# Fitting an antibody to a winged helix-turn-helix protein

One leucine on a helix of our target meets both chains of the starting antibody. The target is a winged helix-turn-helix DNA-binding protein from Tepidimonas, possibly just one domain of it, and the binder is an antibody Fv. Every structure and every effect on binding here is computed rather than measured.

Target sequence: MRPARSTDPWTSHEAADRTAEFAPTQRNRILGMLRLYGPLTPEEISNLLGFEPYAIRKRLPELQKAGLAMPTGEVKPTRSGRHQRVWRAI

Starting Fv: VH: QVQLVETGGGLVQPGGSLRLSCEASEITSDFLLSTWVRQAPGKGLEWVSLIFEGLPPSLSDSLKGRFTVSRDNSKNTMNLEMNSLRAGDTAVYYCARYSRERGGGLAVWGQGTTVTVSS VL: AIQLTQSPSSLSASVGDRVTITCQATHDFDNRLNWYQQKPGKAPKLLIYDASKLQTGVPSRFSGSGFGTTFTFTISSLQPEDIATYFCHQLQVHQIIFGPGTKVEIK

Structure prediction before any mutation:
């Protein structure tokens, strides 16, 4: 019997990495982080997950439309000096 | 108050299989995450797998295809199926849970169950 | 890849000494880093969560600080029962990252 040909999981890792960047996976992880850590700004979510800020900005409204997350009404300054809405899981 | 107990460890030959179970003394909704962590003799802690409520199970990349993790419908018992075991899988296997009520990180740990892979 | 490193890897100190351990992250975790104590033959025990918050029942000689990528764990006055390995740790919903540990001994 021949050893498994793919002793290198790079193909699996690349697929998993691309899947992690797909919108449904990103939404799940963002929602999970809000459930795990409580209210967060988009910059905090971006830092914790390592997702690009624009991806976070796209996913949060999608979660809101689905009834899974919402702004708290609070606004906090970020490290860059911008102000961002604080989000929570519903 | 919540206690975790691992069972299913033992001696197994290379290529063999084992099923570990982690049983919680009670079910509570404030446990969002349950995890398996292992420690080889004299080594550090190595994450194996986890279940976060509402998300698919996650496994360490090096163990995908050999290990799977699941939880009973009651959410009282978490299982680790280990296949194609190798000497490098020899370790104490701990289960642990995140509990917001009992602080932040992994506040609840079991005592561990030992898996020895030896010919 | 997200990694945690610790320094020193081991240390030896006298009872009553102040002990400091540093954890470095390759990624900005804000304050979301935890510290565990593991005594020989025992499961890890959570001491500090969210960088600086003391877990219930943990003696006040243990403390933590830090933000972003650099975190510090301190034992203000080392006691004989503090012989253990100390780990930093970050929790995410799809993975868990541990530091390699720092072994603390009494001299």
């Amino acid at each position: 019997m021949r050893p498994a040909r793919s002793t290198d999981p790079w193909t699996s890792h690349e697929a998993a990495d691309r899947t992690a960047e797909f919108a449904p996976t990103q939404r799940n992880r963002i929602l999970g982080m809000l459930r795990l850590y409580g209210p967060l700004t988009p910059e905090e979510i971006s830092n914790l997950l390592g997702f690009e800020p624009y991806a976070i900005r796209k996913r949060l409204p999608e979660l809101q439309k689905a009834g899974l997350a919402m702004p708290t009404g609070e606004v906090k300054p970020t490290r860059s000096g911008r102000h961002q809405r604080v989000w929570r899981a519903i | 108050q919540v206690q975790l107990v691992e069972t299913g460890g033992g001696l197994v030959q290379p290529g063999g299989s084992l099923r570990l179970s982690c049983e919680a003394s009670e079910i509570t909704s404030d446990f969002l995450l349950s995890t398996w962590v292992r420690q080889a003799p004299g080594k550090g802690l190595e994450w194996v797998s986890l279940i976060f409520e509402g998300l698919p199970p996650s496994l360490s990349d090096s163990l995908k295809g050999r290990f799977t993790v699941s939880r009973d419908n009651s959410k009282n018992t978490m299982n680790l199926e280990m296949n194609s075991l190798r000497a490098g899988d020899t370790a104490v296997y701990y289960c642990a849970r995140y509990s917001r009520e009992r602080g932040g990180g992994l506040a609840v740990w079991g005592q561990g169950t030992t898996v020895t892979v030896s010919s | 890849a997200i990694q945690l490193t610790q320094s020193p890897s081991s240390l030896s100190a006298s009872v009553g000494d102040r002990v400091t351990i540093t954890c470095q992250a390759t990624h900005d975790f804000d304050n979301r880093l935890n510290w565990y104590q593991q005594k020989p033959g025992k499961a890890p025990k959570l001491l500090i969560y969210d960088a600086s918050k003391l877990q219930t029942g943990v003696p006040s000689r243990f403390s933590g600080s830090g933000f972003g990528t650099t975190f510090t764990f301190t034992i203000s006055s080392l006691q004989p029962e503090d012989i253990a390995t100390y780990f930093c740790h970050q929790l995410q919903v799809h993975q868990i990252i541990f530091g390699p540990g720092t072994k603390v001994e009494i001299k």

H: and L: mark the binder's heavy and light chains, and target residues have no prefix. Numbering runs sequentially along each chain. That leucine is Leu36. Each candidate is built on the parent sequence, the best design so far, and its mutations are dropped unless we say they are kept.

## 1. L:Arg32 in CDR-L1

Problem: L:Arg32 lies against Tyr37 and Leu48. Is binding impaired by L:p.Arg32Lys?

Solution: Yes, severely, the prediction says. No reliable complex emerges. Lysine keeps the charge, so arginine's reach and flat guanidinium group probably matter.

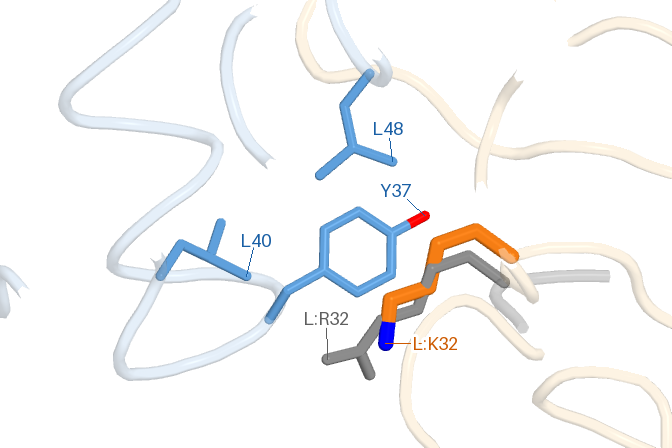
L:p.Arg32Lys beside Tyr37, Leu40 and Leu48, with the old side chain gray, the new one orange and target residues blue. Throughout, dashed lines are the polar contacts of just the one model drawn; the text goes by what most predictions agree on, which may be fewer bonds.

## 2. H:Phe52 in CDR-H2

Problem: H:Phe52 covers Gly32, Arg35 and Leu36. Does H:p.Phe52Ser strengthen or weaken the complex?

Solution: It greatly weakens the modelled complex, leaving the binder's placement uncertain. Glycine exposes a flat patch of helix that a ring can cover and serine presumably cannot.

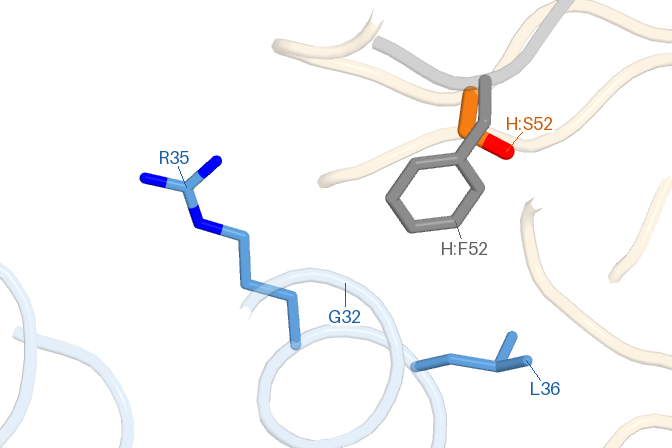
H:p.Phe52Ser with Gly32, Arg35 and Leu36.

## 3. L:Asp28 in CDR-L1

Problem: L:Asp28 touches Asn47 and forms a salt bridge with Arg79, in a target loop. Would you call L:p.Asp28Gly a gain or a loss?

Solution: Seemingly a large loss of predicted binding, with no dependable docking. Losing the charge pair and loosening the backbone could both contribute.

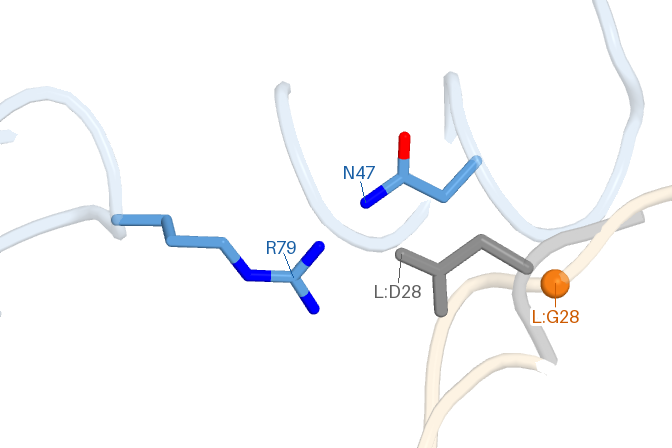
L:p.Asp28Gly with Asn47 and Arg79.

## 4. L:Val93 in CDR-L3

Problem: L:Val93 nestles among Arg29, Gly32, Met33 and Leu36. Does L:p.Val93Ser weaken binding?

Solution: No, predicted binding is far stronger, and we keep the mutation. Serine touches just Gly32, while neighbouring L:Gln92 gains contact with Met33. Perhaps an unbranched residue lets the loop settle better, though the contacts alone hardly explain so large a gain.

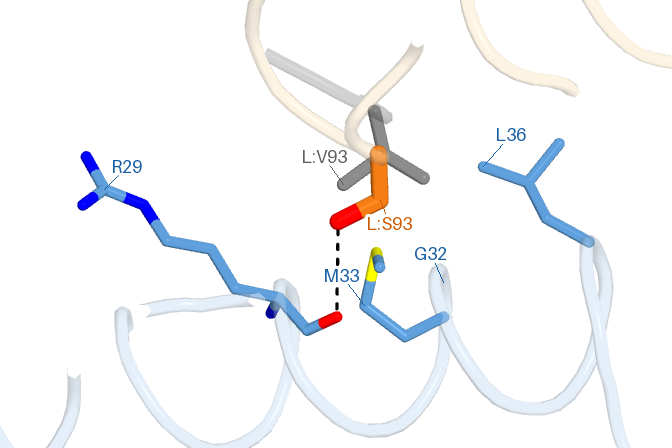
L:p.Val93Ser with Arg29, Gly32, Met33 and Leu36.

## 5. H:Glu101 in CDR-H3

Problem: H:Glu101 has no consistent contact with the target. Judge H:p.Glu101Leu: does binding drop?

Solution: Yes, computed binding drops steeply, and the docking becomes unreliable. Direct contacts do not explain this; the glutamate may help shape its own loop.

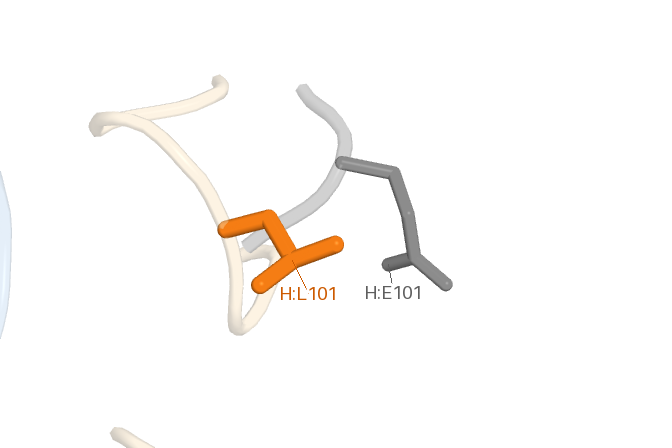
H:p.Glu101Leu, with no target residue near enough to draw.

## 6. L:Asp30 in CDR-L1

Problem: L:Asp30 sits near Glu44, another negative charge. True or false: L:p.Asp30Tyr would cost some binding.

Solution: True, much predicted binding is lost. Tyrosine hydrogen-bonds to Glu43 and Asn47 and leans on Glu44, but the binder sits differently. Accommodating the ring may cost more than relieving the repulsion earns.

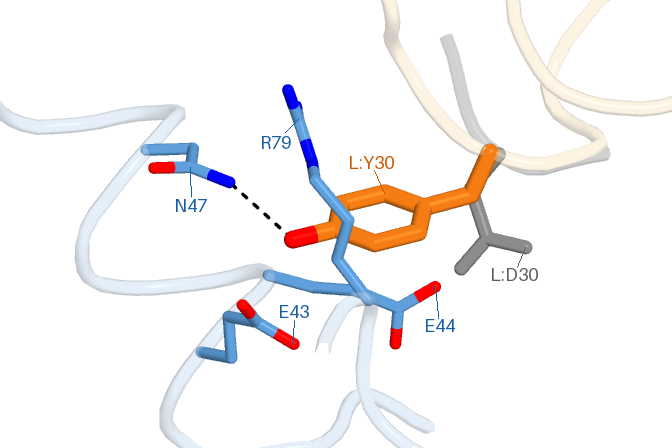
L:p.Asp30Tyr with Glu43, Glu44, Asn47 and Arg79.

## 7. H:Leu32 in CDR-H1 and H:Leu55 in CDR-H2

Problem: H:Leu32 rests on Leu36, and H:Leu55 on Asn28. Is binding impaired by H:p.Leu32Gln/H:p.Leu55Ala?

Solution: Yes, it is predicted to be badly impaired, with no trustworthy arrangement. One leucine turns polar and the other shrinks, probably eroding nonpolar packing, but we cannot divide the blame.

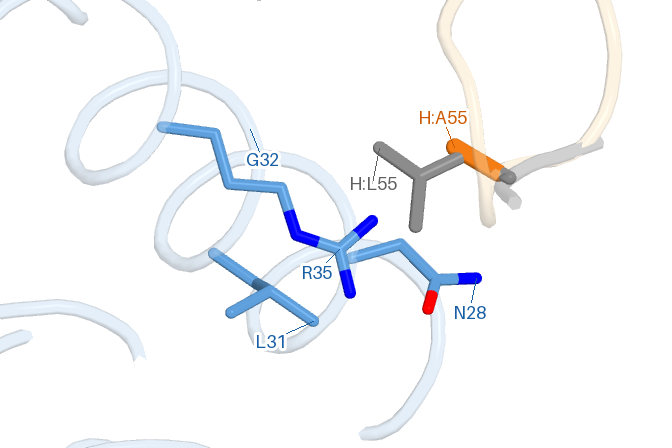
H:p.Leu55Ala with Asn28, Leu31, Gly32 and Arg35.

## 8. L:His94 in CDR-L3

Problem: L:His94 leans against Arg29. Does L:p.His94Trp strengthen or weaken the complex?

Solution: It weakens the predicted complex. Tryptophan spreads over Arg29, Gly32, Met33 and Leu36, and the binder shifts. New contacts appear, including a backbone hydrogen bond from H:Gly54 to Asn28, but H:Phe52 leaves Arg35, L:Asp28 leaves Asn47 and L:Gln92 leaves Met33. The bulky ring apparently gains its contacts at the expense of others.

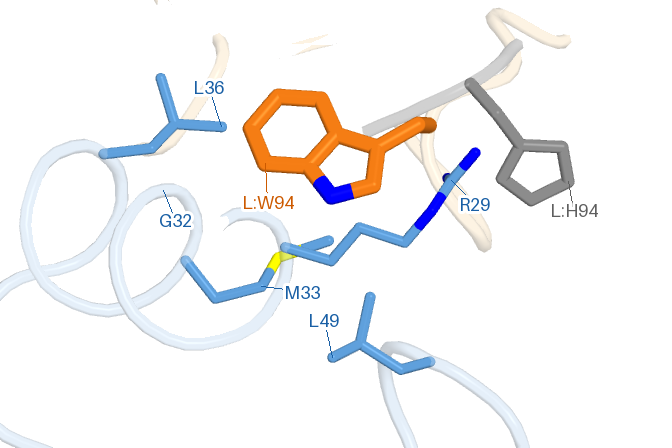
L:p.His94Trp with Arg29, Gly32, Met33, Leu36 and Leu49.

## 9. H:Glu53 in CDR-H2 and H:Tyr98 in CDR-H3

Problem: H:Glu53 grazes Arg35, while H:Tyr98 presses on Leu36 and hydrogen-bonds to its backbone. In your view, is H:p.Glu53Gln/H:p.Tyr98Glu a gain or a loss?

Solution: Seemingly a heavy loss, as computed, with no settled placement. Putting a charge beside Leu36 in place of a ring is the likelier cause, although neither mutation is tested alone.

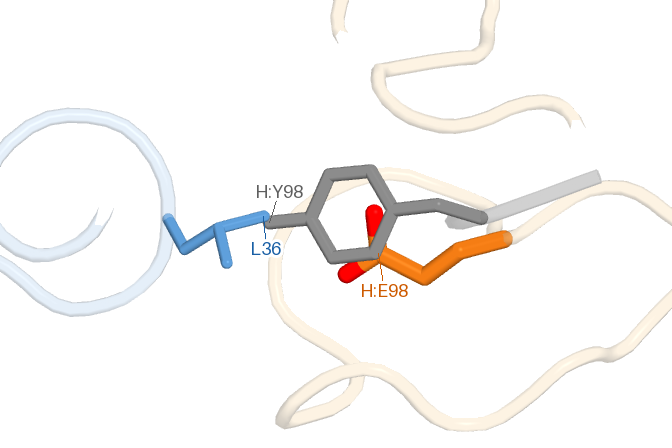
H:p.Tyr98Glu with Leu36.

## 10. L:Leu91 and L:Ser93 in CDR-L3

Problem: L:Leu91 contacts Leu36, and its backbone hydrogen-bonds to Tyr37; L:Ser93 meets Gly32. Does L:p.Leu91Phe/L:p.Ser93Gly weaken binding?

Solution: Yes, expected binding falls sharply, and the model cannot place the binder reliably. Phenylalanine may crowd the interface, glycine may slacken the loop, or both.

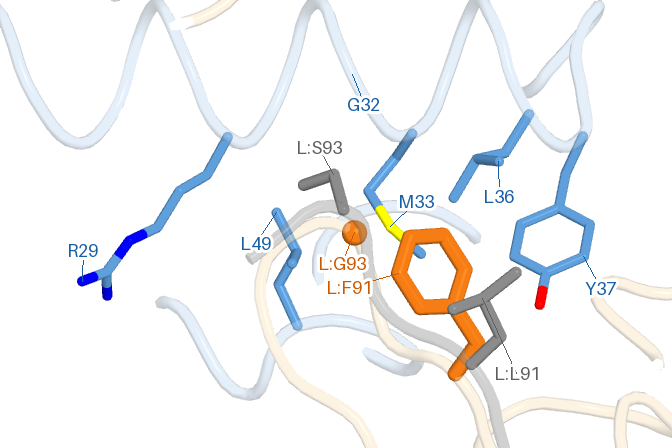
L:p.Leu91Phe/L:p.Ser93Gly with Arg29, Gly32, Met33, Leu36, Tyr37 and Leu49.

## 11. L:Asp28 in CDR-L1

Problem: L:Asp28 still touches Asn47 and pairs with Arg79. Judge L:p.Asp28Ser: does binding drop?

Solution: Yes, modelled binding plunges, again without a credible complex. Serine is polar and less flexible than glycine, so their shared loss points toward the missing negative charge.

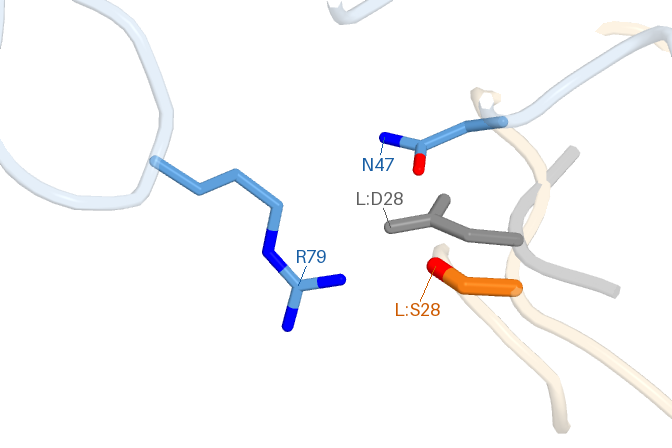
L:p.Asp28Ser with Asn47 and Arg79.

## 12. L:Gln90 and L:His94 in CDR-L3

Problem: L:Gln90 brushes Tyr37 and Leu48, and L:His94 rests on Arg29. True or false: L:p.Gln90Val/L:p.His94Tyr would cost some binding.

Solution: False; predicted binding improves, and both mutations are kept in the parent sequence. Valine makes no lasting target contact. Tyrosine lies against Arg29, Met33 and Leu49 and hydrogen-bonds to the backbones of Arg29 and Met33.

The binder shifts, so that L:Asp30 moves away from Glu44, hydrogen-bonds to Asn47 and forms a salt bridge with Arg79. L:His27 bonds to the Asn47 backbone, while H:Phe52 loses Arg35 and L:Asp28 loses Asn47. A ring with a hydroxyl, which tryptophan lacks, plausibly helps, but valine may contribute by reshaping the loop.

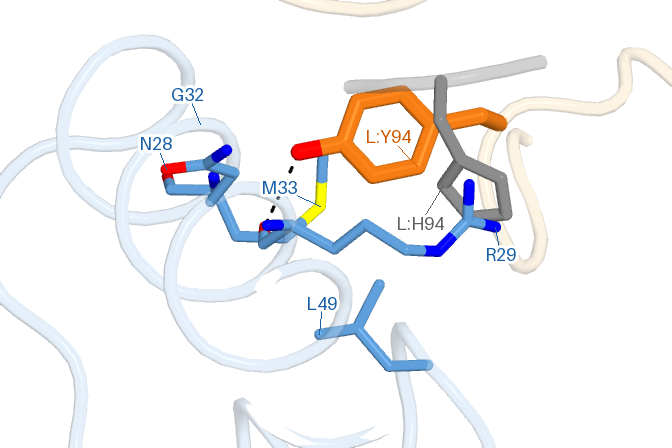
L:p.His94Tyr with Asn28, Arg29, Gly32, Met33 and Leu49.

## 13. H:Leu32 in CDR-H1 and L:Leu91 in CDR-L3

Problem: H:Leu32 now sits against Arg35 and Leu36, while L:Leu91 skims Met33, Leu36, Tyr37 and Leu48. Is binding impaired by H:p.Leu32Glu/L:p.Leu91Val?

Solution: Yes, greatly, in the prediction. Glutamate finds no stable target partner, and valine only grazes Tyr37 and Leu48. The binder moves: H:Glu101 reaches Gly38 and the Leu36 backbone, but the L:Ser93 backbone loses its bond to Arg29. Lost nonpolar cover around Leu36 is a plausible cause, through either mutation.

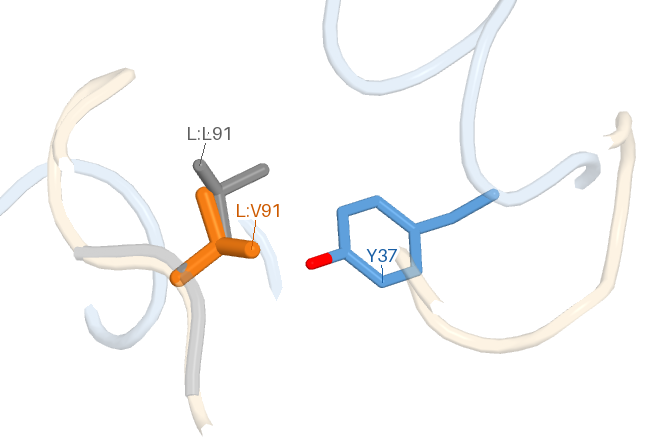
L:p.Leu91Val with Tyr37.

## 14. H:Gly103 in CDR-H3 and L:Ser93 in CDR-L3

Problem: H:Gly103 lightly contacts Leu36 and Tyr37. L:Ser93 now hydrogen-bonds to Arg29, bonds backbone to backbone with Leu48 and touches Leu49. Would you call H:p.Gly103Ser/L:p.Ser93Thr a gain or a loss?

Solution: Seemingly a large computed loss. The binder shifts, H:Ser103 brushes Leu36, and L:Thr93 instead makes a backbone bond with Tyr37. Both residues grow, so one or both positions probably lack spare room.

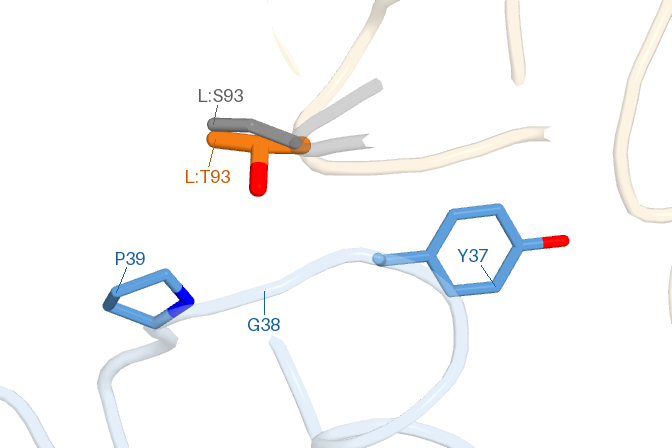
L:p.Ser93Thr with Tyr37, Gly38 and Pro39.

## 15. L:Arg32 in CDR-L1

Problem: L:Arg32 still spans Tyr37 and Leu48. Does L:p.Arg32His weaken binding?

Solution: Yes, predicted binding is far weaker. Histidine holds no steady contact and the binder shifts, parting L:Asp30 from Arg79 and L:Ser93 from Leu49, and breaking L:Tyr94's bond to Met33. Taken with the lysine result, this suggests that arginine's long, flat-tipped shape helps position the light chain.

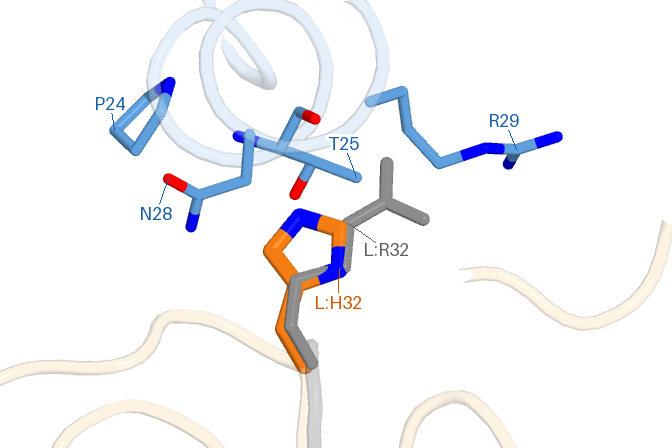
L:p.Arg32His with Pro24, Thr25, Asn28 and Arg29.

## 16. H:Tyr98 in CDR-H3

Problem: H:Tyr98 holds Leu36 through packing and a hydrogen bond to its backbone. Judge H:p.Tyr98Arg: does binding drop?

Solution: Yes, it is predicted to drop steeply, and no convincing complex forms. Arginine can donate hydrogen bonds, but like glutamate it probably suits Leu36 less well than a neutral ring does.

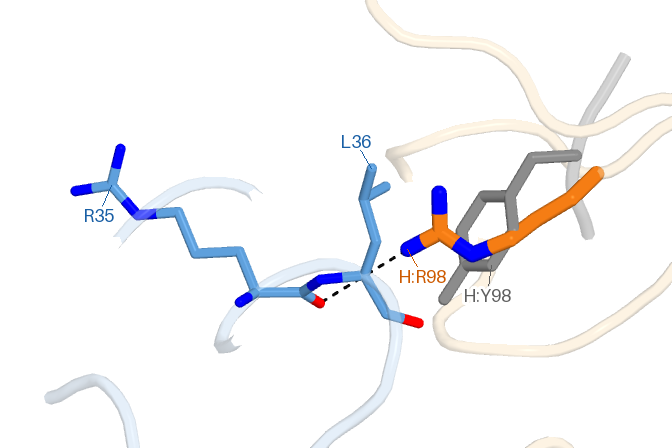
H:p.Tyr98Arg with Arg35 and Leu36.

## The resulting design

Candidate 12 is the best overall. It carries L:p.Gln90Val/L:p.Val93Ser/L:p.His94Tyr and is predicted to bind far better than the start.

Final Fv: VH: QVQLVETGGGLVQPGGSLRLSCEASEITSDFLLSTWVRQAPGKGLEWVSLIFEGLPPSLSDSLKGRFTVSRDNSKNTMNLEMNSLRAGDTAVYYCARYSRERGGGLAVWGQGTTVTVSS VL: AIQLTQSPSSLSASVGDRVTITCQATHDFDNRLNWYQQKPGKAPKLLIYDASKLQTGVPSRFSGSGFGTTFTFTISSLQPEDIATYFCHVLQSYQIIFGPGTKVEIK

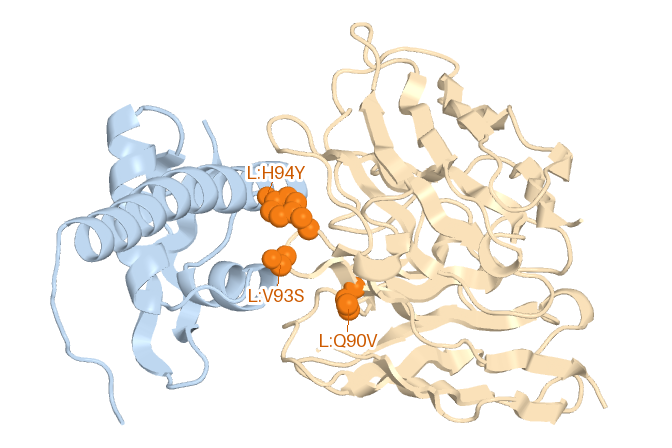
The final complex, with the target pale blue, the binder pale orange and side chains that differ from the start as orange spheres.

## What does this target want?

The predictions favor nonpolar cover around Leu36: rings at H:Phe52 and H:Tyr98, the latter also bonding to the target backbone, and probably leucine at H:Leu32, which is only mutated alongside other positions. They favor L:Arg32 across Tyr37 and Leu48, and the acids L:Asp28 and L:Asp30 facing Arg79, even though L:Asp30 ends up near Glu43.

Around Arg29, Met33 and Leu49, they favor small, polar L:Ser93 beside L:Tyr94, whose benefit cannot be separated from that of L:Val90.

They disfavor charges at H:Tyr98, small neutral residues at L:Asp28, lysine or histidine for L:Arg32, tyrosine at L:Asp30 and tryptophan in place of L:Tyr94. They also disfavor leucine for H:Glu101, so a residue without steady target contacts is not necessarily free to change.